A nanobody against polyketide synthase PksJ

The target was a short segment of PksJ, a bacterial polyketide synthase. The site ran from about Ile18 to Ile36, across helix and loop, and combined the acidic Asp21, Asp23, Asp24 and Asp26 with the nonpolar Ile18, Cys20 and Leu34, plus Thr29 and Lys33. Nothing here was measured: the structures were computed, and every statement about binding was inferred from them.

Target sequence: MDKEQLINYMKMTLAEIIGCDADDIDENTSFFKLGITSVQALKVINKMRKKLNVEINPAAIFQYKCISDLAAYFLTLI

Starting nanobody: QVQLVESGGGLVQAGDSLRLSCAASGRSISSASMGWFRQALGKEREFVAVIRGSDGSTYYTDSVKGRFTISRDNAKNTVYLQMNSLKPEDTAVYYCARGLIGKDAPSSFLTRVLYWGQGTQVTVSS

Backbone model:
Amino acid sequence: MDKEQLINYMKMTLAEIIGCDADDIDENTSFFKLGITSVQALKVINKMRKKLNVEINPAAIFQYKCISDLAAYFLTLI
Amino acid sequence: QVQLVESGGGLVQAGDSLRLSCAASGRSISSASMGWFRQALGKEREFVAVIRGSDGSTYYTDSVKGRFTISRDNAKNTVYLQMNSLKPEDTAVYYCARGLIGKDAPSSFLTRVLYWGQGTQVTVSS
Repeated sequence: MDKEQLINYMKMTLAEIIGCDADDIDENTSFFKLGITSVQALKVINKMRKKLNVEINPAAIFQYKCISDLAAYFLTLI
Repeated sequence: QVQLVESGGGLVQAGDSLRLSCAASGRSISSASMGWFRQALGKEREFVAVIRGSDGSTYYTDSVKGRFTISRDNAKNTVYLQMNSLKPEDTAVYYCARGLIGKDAPSSFLTRVLYWGQGTQVTVSS
């Protein structure tokens, strides 16, 4: 899975969780701007743990502020 | 930095037409869901129109259907609202918006506005 494929999966995952069109989510928009709640952040992390088959600290969403940065981090884990 | 700047407002008479423009900067609108809201004096801001980023489909509040048309020009990074057959009840400050559209297009407005313009006044006299 390359970075582009991972970014697209993360956009679809986040859009499903927040109830919007995935194409409206820009990978460089911060999670803070998107208004992601703690519950939604945990849901994203849990889906990514399962998808990537790795352990992921939920704090990663606070360390990596947008989908593009978080995807780059995930690639270091897999 | 996304910035939205509306223009084209003014004073017109009932039955007239106006075209509002929303020039976007900082990020392309080509796949973005963009919309127009309006706020009359003493009322809450209300949805007017949206154009869906993914497929260009459009949705309108019932009171403007058939009279208003939302469109975009990706080369100019600009969204338009063509307002025909204007009525005094269309008098409001009109705001451009960029945000996230809900999965059900018939629910018909941005479920989360990420960026607002400053607004442009439209006044329709009888």

Residues are numbered sequentially along each chain, not by an antibody scheme. Initially, the nanobody's CDR1 met target Asp24, Asp26 and Thr29, CDR2 met Asp21 and Asp23, and CDR3 reached from Gly19 to Gly35. Each mutant was made from, and compared with, the template, meaning the best design up to that point.

The first mutant, L100I in CDR3 with S108P in the same loop, was predicted to bind worse. Leu100 had rested on target Cys20, Asp24 and Leu34, while Ser108 had no stable contact. The mutant could not be placed reliably, so the loss could not be traced to either substitution.

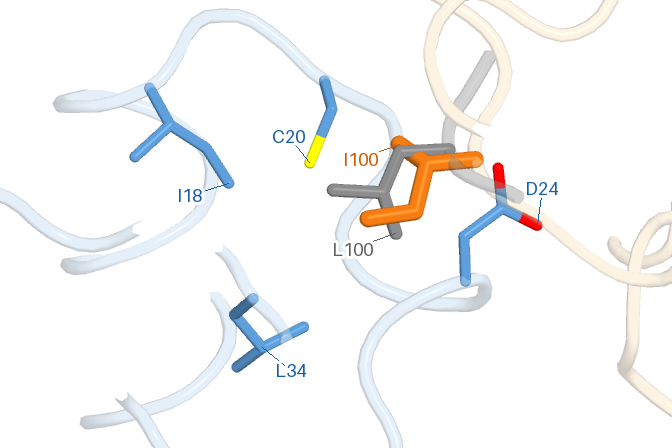
L100I beside target Ile18, Cys20, Asp24 and Leu34, with the old side chain in gray, the new one in orange and target residues in blue. The close-ups each come from a single predicted structure, whose polar contacts are dashed; some don't hold up in repeat predictions, and the text doesn't count them.

I29S in CDR1 with G102L in CDR3 ranked better and became the template. Ile29 had made no lasting contact, whereas Ser29 hydrogen-bonded through its backbone to target Asp26. Leu102 grazed target Gly19 and Cys20, as glycine had, and also reached Ile18. Binder Arg27 let go of target Asp26 and Thr29, which instead gained a salt bridge from binder Arg98 and a hydrogen bond from Tyr115, respectively. Either substitution could have driven the gain.

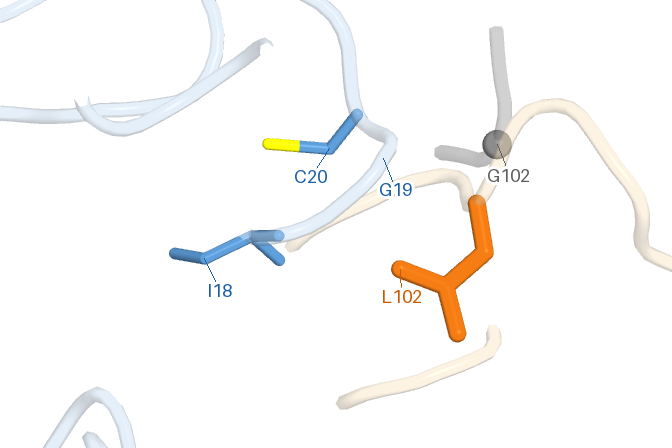
G102L near target Ile18, Gly19 and Cys20.

A32G in CDR1, with G99V and L100I in CDR3, was computed to be favorable, and all three were kept. Binder positions 32 and 99 still only brushed target Asp24, Ile100 packed on Cys20 and Asp24 as leucine had, and the Arg98 salt bridge disappeared. These contacts did not explain the improvement. Isoleucine was evidently tolerated here, which cast suspicion on S108P in the first mutant.

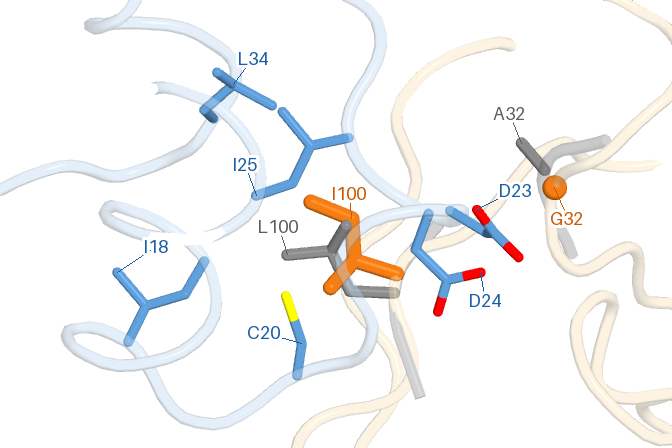
L100I and A32G with target Ile18, Cys20, Asp23, Asp24, Ile25 and Leu34.

R27Y in CDR1 left the ranking about level and was not kept. The arginine's salt bridge, by then with target Glu27, gave way to a light touch of tyrosine on Asp26, and binder Ser28 gained a backbone hydrogen bond to Asp26. That charge pair seemed dispensable.

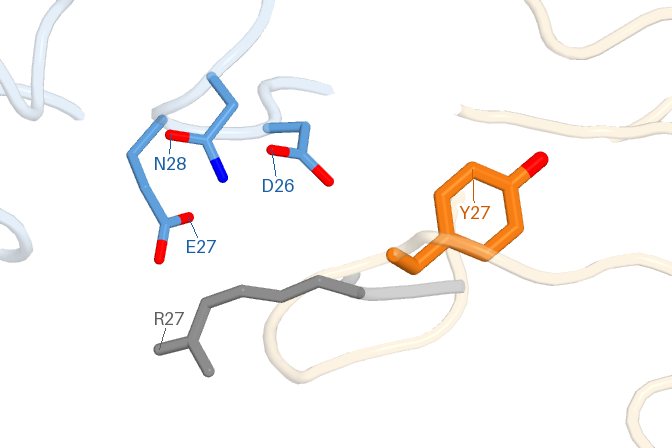
R27Y near target Asp26, Glu27 and Asn28.

The combination of S28D and G32D in CDR1 with L114E in CDR3 was predicted to bind far worse. Binder position 28 lost its hydrogen bonds to target Asp26 and Glu27, and Asp32 only grazed Asp23. Glu114 left target Lys33 and Leu34 to hydrogen-bond with Thr29 and the Asp26 backbone. Binder Ser33 lost its backbone bond to Asp24, and Tyr115 lost its hold on Thr29 and Lys33. Adding carboxylates against an acidic surface probably caused repulsion, though no single substitution could be blamed.

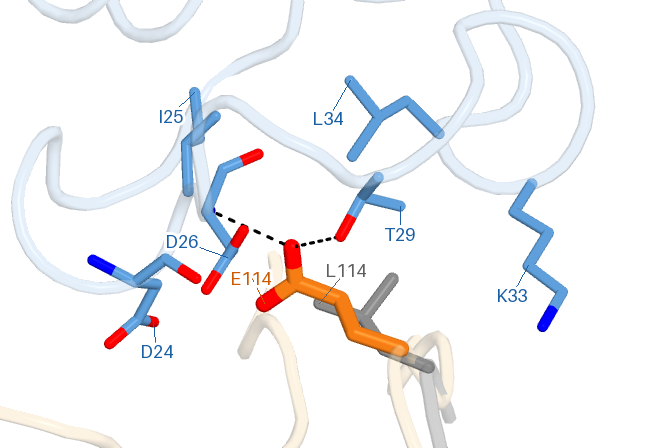
L114E with target Asp24, Ile25, Asp26, Thr29, Lys33 and Leu34.

L114F alone was predicted to bind better and entered the template. Leucine had packed on target Leu34 and made a backbone hydrogen bond to Lys33. Phenylalanine gave up that bond but lay across Asp26, Lys33 and Leu34. Binder Ile100 now also packed on Leu34, Tyr115 packed on Thr29, and Arg112 bonded to the Gly35 backbone. The broad ring probably filled this patch more completely and settled its neighbors.

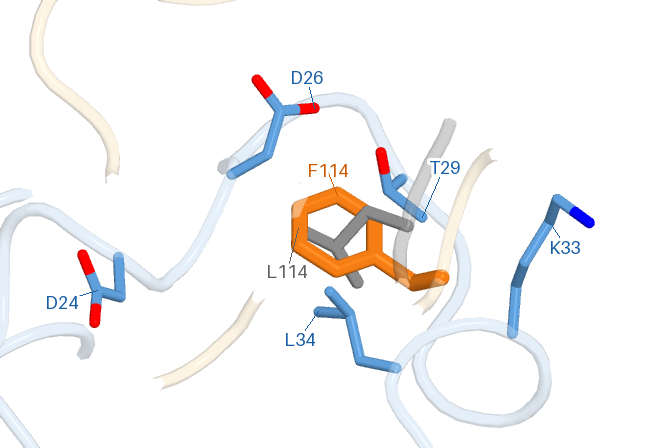
L114F with target Asp24, Asp26, Thr29, Lys33 and Leu34.

With R52K in CDR2, predicted binding was essentially unchanged, and arginine stayed. Its salt bridge to target Asp21 dwindled to a slight contact with lysine, suggesting that retaining the positive charge was enough or that the bridge contributed little.

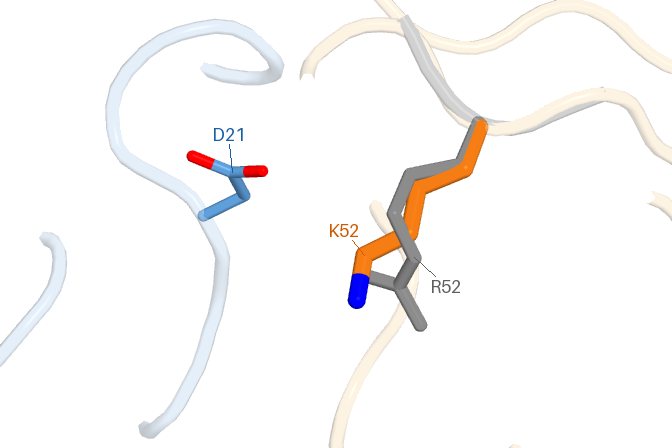
R52K beside target Asp21.

I100K, I101K and K103Y, all in CDR3, together ranked far worse, with no reliable pose. In the template, Ile100 packed on target Cys20, Asp24 and Leu34, while the backbones of Ile101 and Lys103 bonded to Asp24 and Gly19, respectively. Burying lysine at position 100 could have been costly even on an acidic target, but its effect was not isolated.

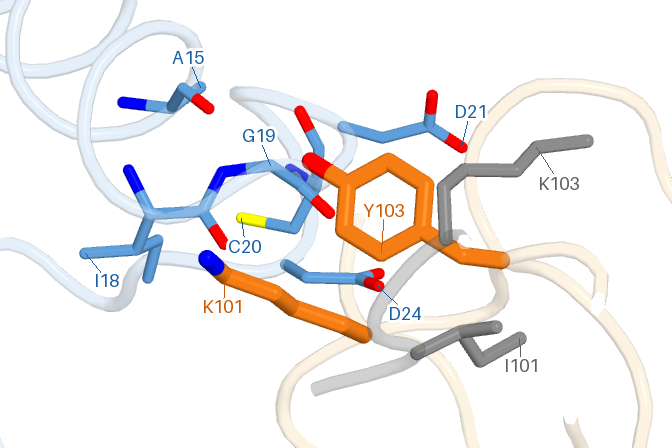
K103Y and I101K laid onto the earlier design's pose, with target Ala15, Ile18, Gly19, Cys20, Asp21 and Asp24.

S31K in CDR1 with S54G in CDR2 was computed to be roughly neutral and was set aside. Lys31 packed on target Asp23, which serine had only skimmed, but Gly54 lacked the hydroxyl to bond with Asp21. Binder Ser28 also lost its bond to Asp26. Gains and losses may have canceled.

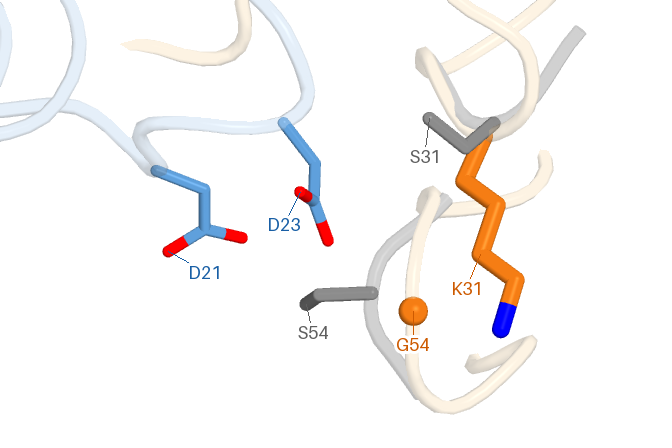
S54G and S31K near target Asp21 and Asp23.

Pairing S29I in CDR1 with L102P in CDR3 was computed to be strongly unfavorable. Restoring Ile29 removed the backbone bond to target Asp26, and binder Ser28 lost its bond there too, although Arg98 now packed on that aspartate. Pro102 grazed only target Gly19, no longer reaching Ile18 or Cys20. Either the weakened CDR1 contacts or proline's constraint on CDR3 could have been responsible.

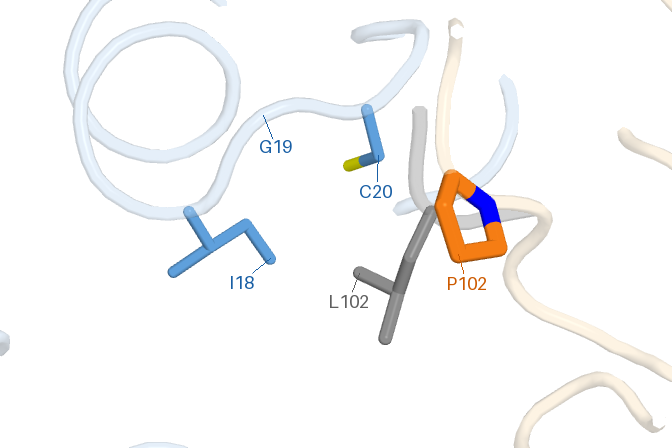
L102P near target Ile18, Gly19 and Cys20.

R27K in CDR1 with L102I in CDR3 ranked about the same as the template, which was retained. Lys27 only brushed target Asn28, with which arginine had been hydrogen-bonding, and binder Ser28 lost its Asp26 bond. Ile102 kept leucine's light contacts with target Ile18, Gly19 and Cys20. Both positions appeared to accept conservative changes.

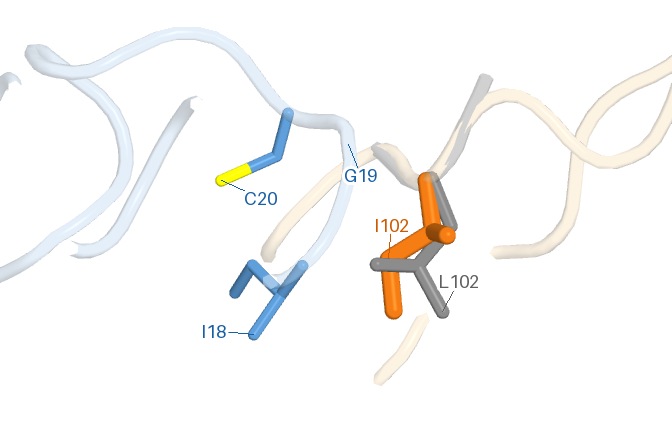
L102I near target Ile18, Gly19 and Cys20.

The CDR3 substitution I100V was predicted to bind much worse. Valine still packed on target Cys20 and Asp24 but no longer on Leu34, and new packing of binder Phe114 on Thr29 did not compensate. One carbon smaller than isoleucine or leucine, valine probably left this spot underfilled.

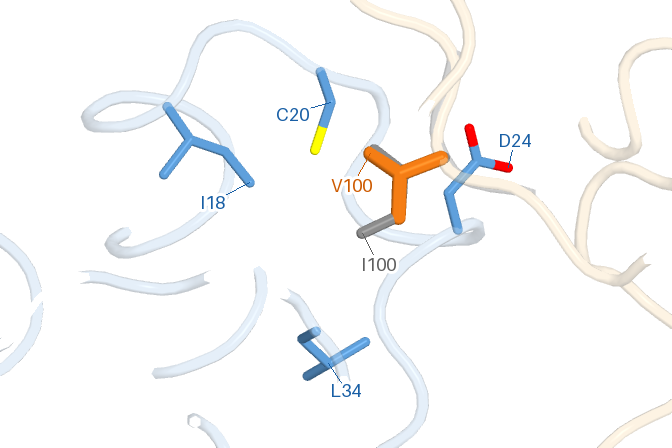
I100V with target Ile18, Cys20, Asp24 and Leu34.

S33A in CDR1 also ranked far worse, and no dependable pose emerged. Ser33 had hydrogen-bonded to target Asp24 through both backbone and side chain. Since alanine lacks only the hydroxyl, that group's bond to the carboxylate was likely an anchor for the interface.

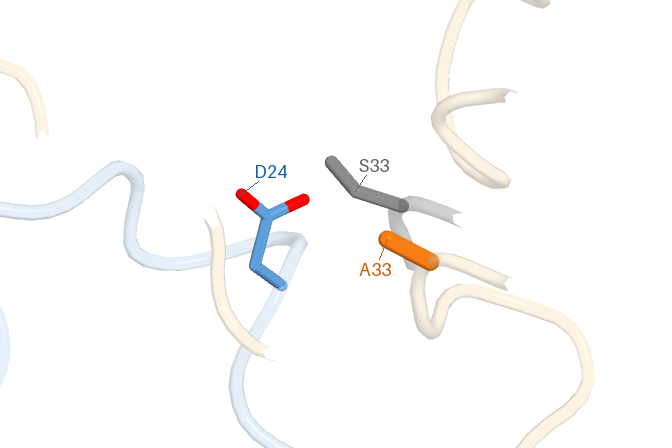
S33A beside target Asp24.

G53R in CDR2 was computed to be highly unfavorable. Glycine had just touched target Asp24, whereas arginine packed on Asp23, and new hydrogen bonds joined binder Ser28 to target Asn28 and binder Gly32 to the Asp23 backbone. The added contacts did not account for the drop. Crowding or backbone strain on replacing glycine was a possible cause.

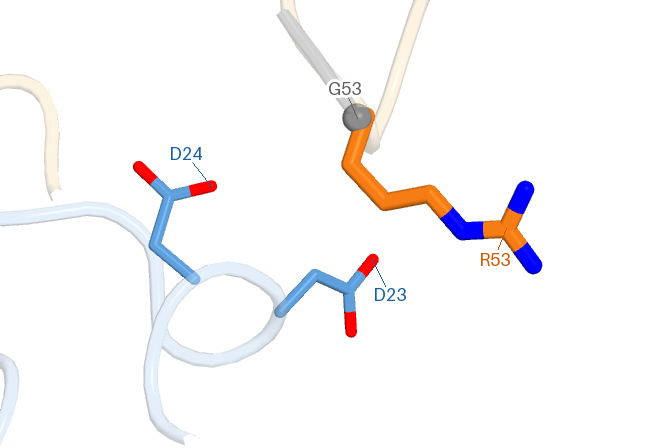
G53R near target Asp23 and Asp24.

For R52N in CDR2 with Y115S in CDR3, predicted binding was far worse and the pose was uncertain. Arg52 had paired with target Asp21, and Tyr115 had packed on Thr29 and Lys33 while hydrogen-bonding to Thr29. Because R52K had lost the salt bridge harmlessly, the missing ring was a plausible cause, but asparagine also removed a charge that lysine had kept.

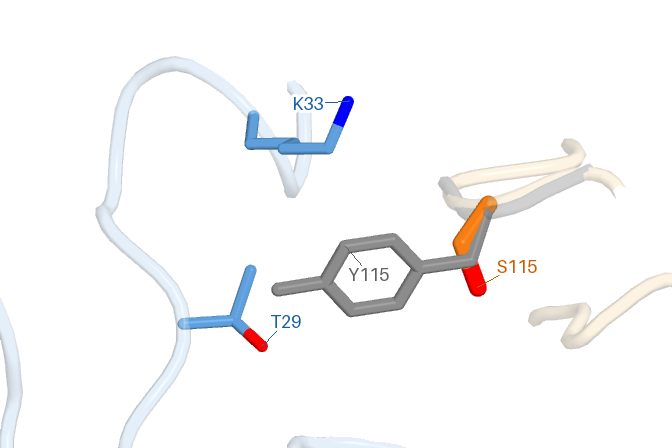
Y115S laid onto the earlier design's pose, with target Thr29 and Lys33.

S31R in CDR1 with I101M in CDR3 ranked better, and both were carried forward. Arg31 turned serine's faint contact with target Asp23 into a salt bridge, while Met101 preserved the backbone bond to Asp24. Binder Leu102 now packed on target Ile18, though Ser28 lost its Asp26 bond. The new charge pair suited this acidic surface, but methionine may have contributed too.

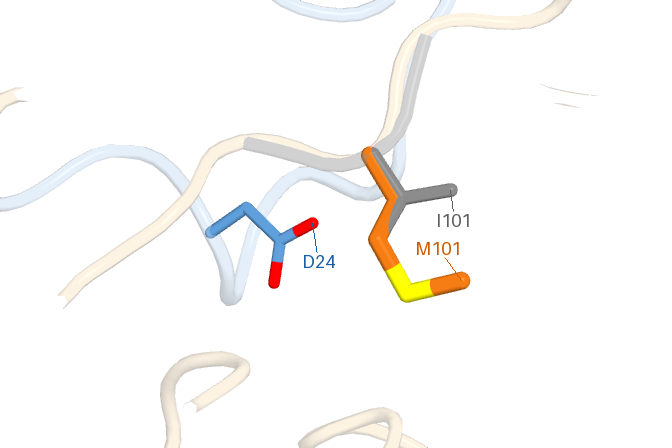
I101M beside target Asp24.

S33G in CDR1 with I100P in CDR3 was predicted to bind far worse and yielded no trustworthy placement. Glycine removed the hydroxyl that bonded to target Asp24, and proline replaced the side chain spanning Cys20, Asp24 and Leu34. Given the results for S33A and I100V, either might have sufficed.

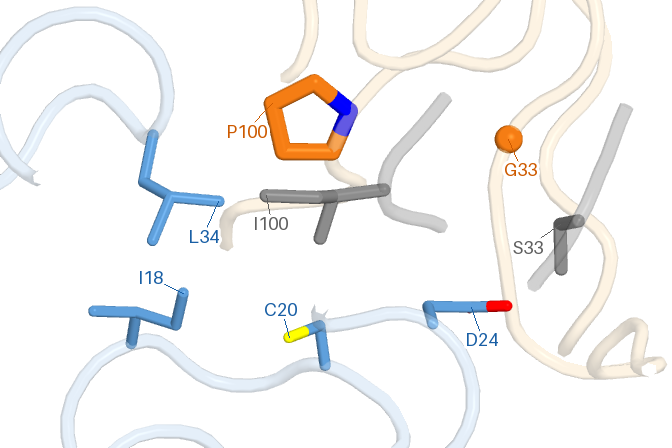
I100P and S33G with target Ile18, Cys20, Asp24 and Leu34.

The best design overall carried I29S, S31R, A32G, G99V, L100I, I101M, G102L and L114F. It was predicted to bind far better than the starting nanobody, with a confidently modelled interface.

Final nanobody: QVQLVESGGGLVQAGDSLRLSCAASGRSSSRGSMGWFRQALGKEREFVAVIRGSDGSTYYTDSVKGRFTISRDNAKNTVYLQMNSLKPEDTAVYYCARVIMLKDAPSSFLTRVFYWGQGTQVTVSS

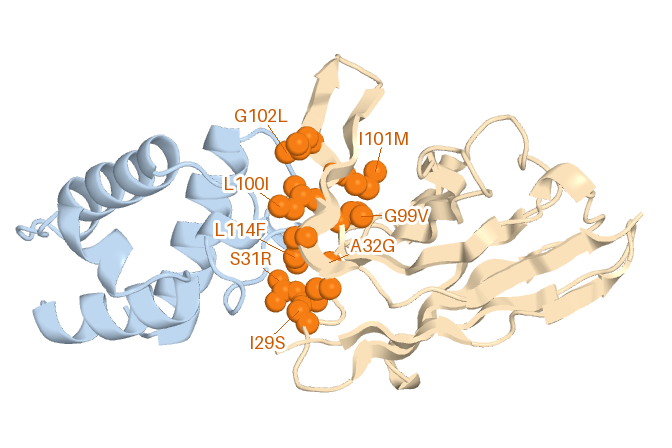
The final complex, with the target in pale blue, the binder in pale orange and side chains that differ from the start as orange spheres.

The predictions favored a binder that held target Asp24 with the hydroxyl of Ser33 and the backbone at position 101, and covered target Cys20 and Leu34 with an isoleucine-sized nonpolar side chain at 100. Phenylalanine was preferred to leucine at 114, over target Asp26 and Leu34. With less direct evidence, they favored tyrosine at 115 against target Thr29 and Lys33, leucine or isoleucine at 102 near Ile18, and serine at 29. Binder arginines at 31, 52 and 98 paired with target Asp23, Asp21 and Asp26, although no individual salt bridge was shown to be essential, and position 27 was permissive. The predictions argued most clearly against removing the Ser33 hydroxyl, shrinking Ile100 or replacing Gly53 with arginine. Combined mutants also counseled against adding acidic residues at the interface, lysine at 100 or proline in CDR3.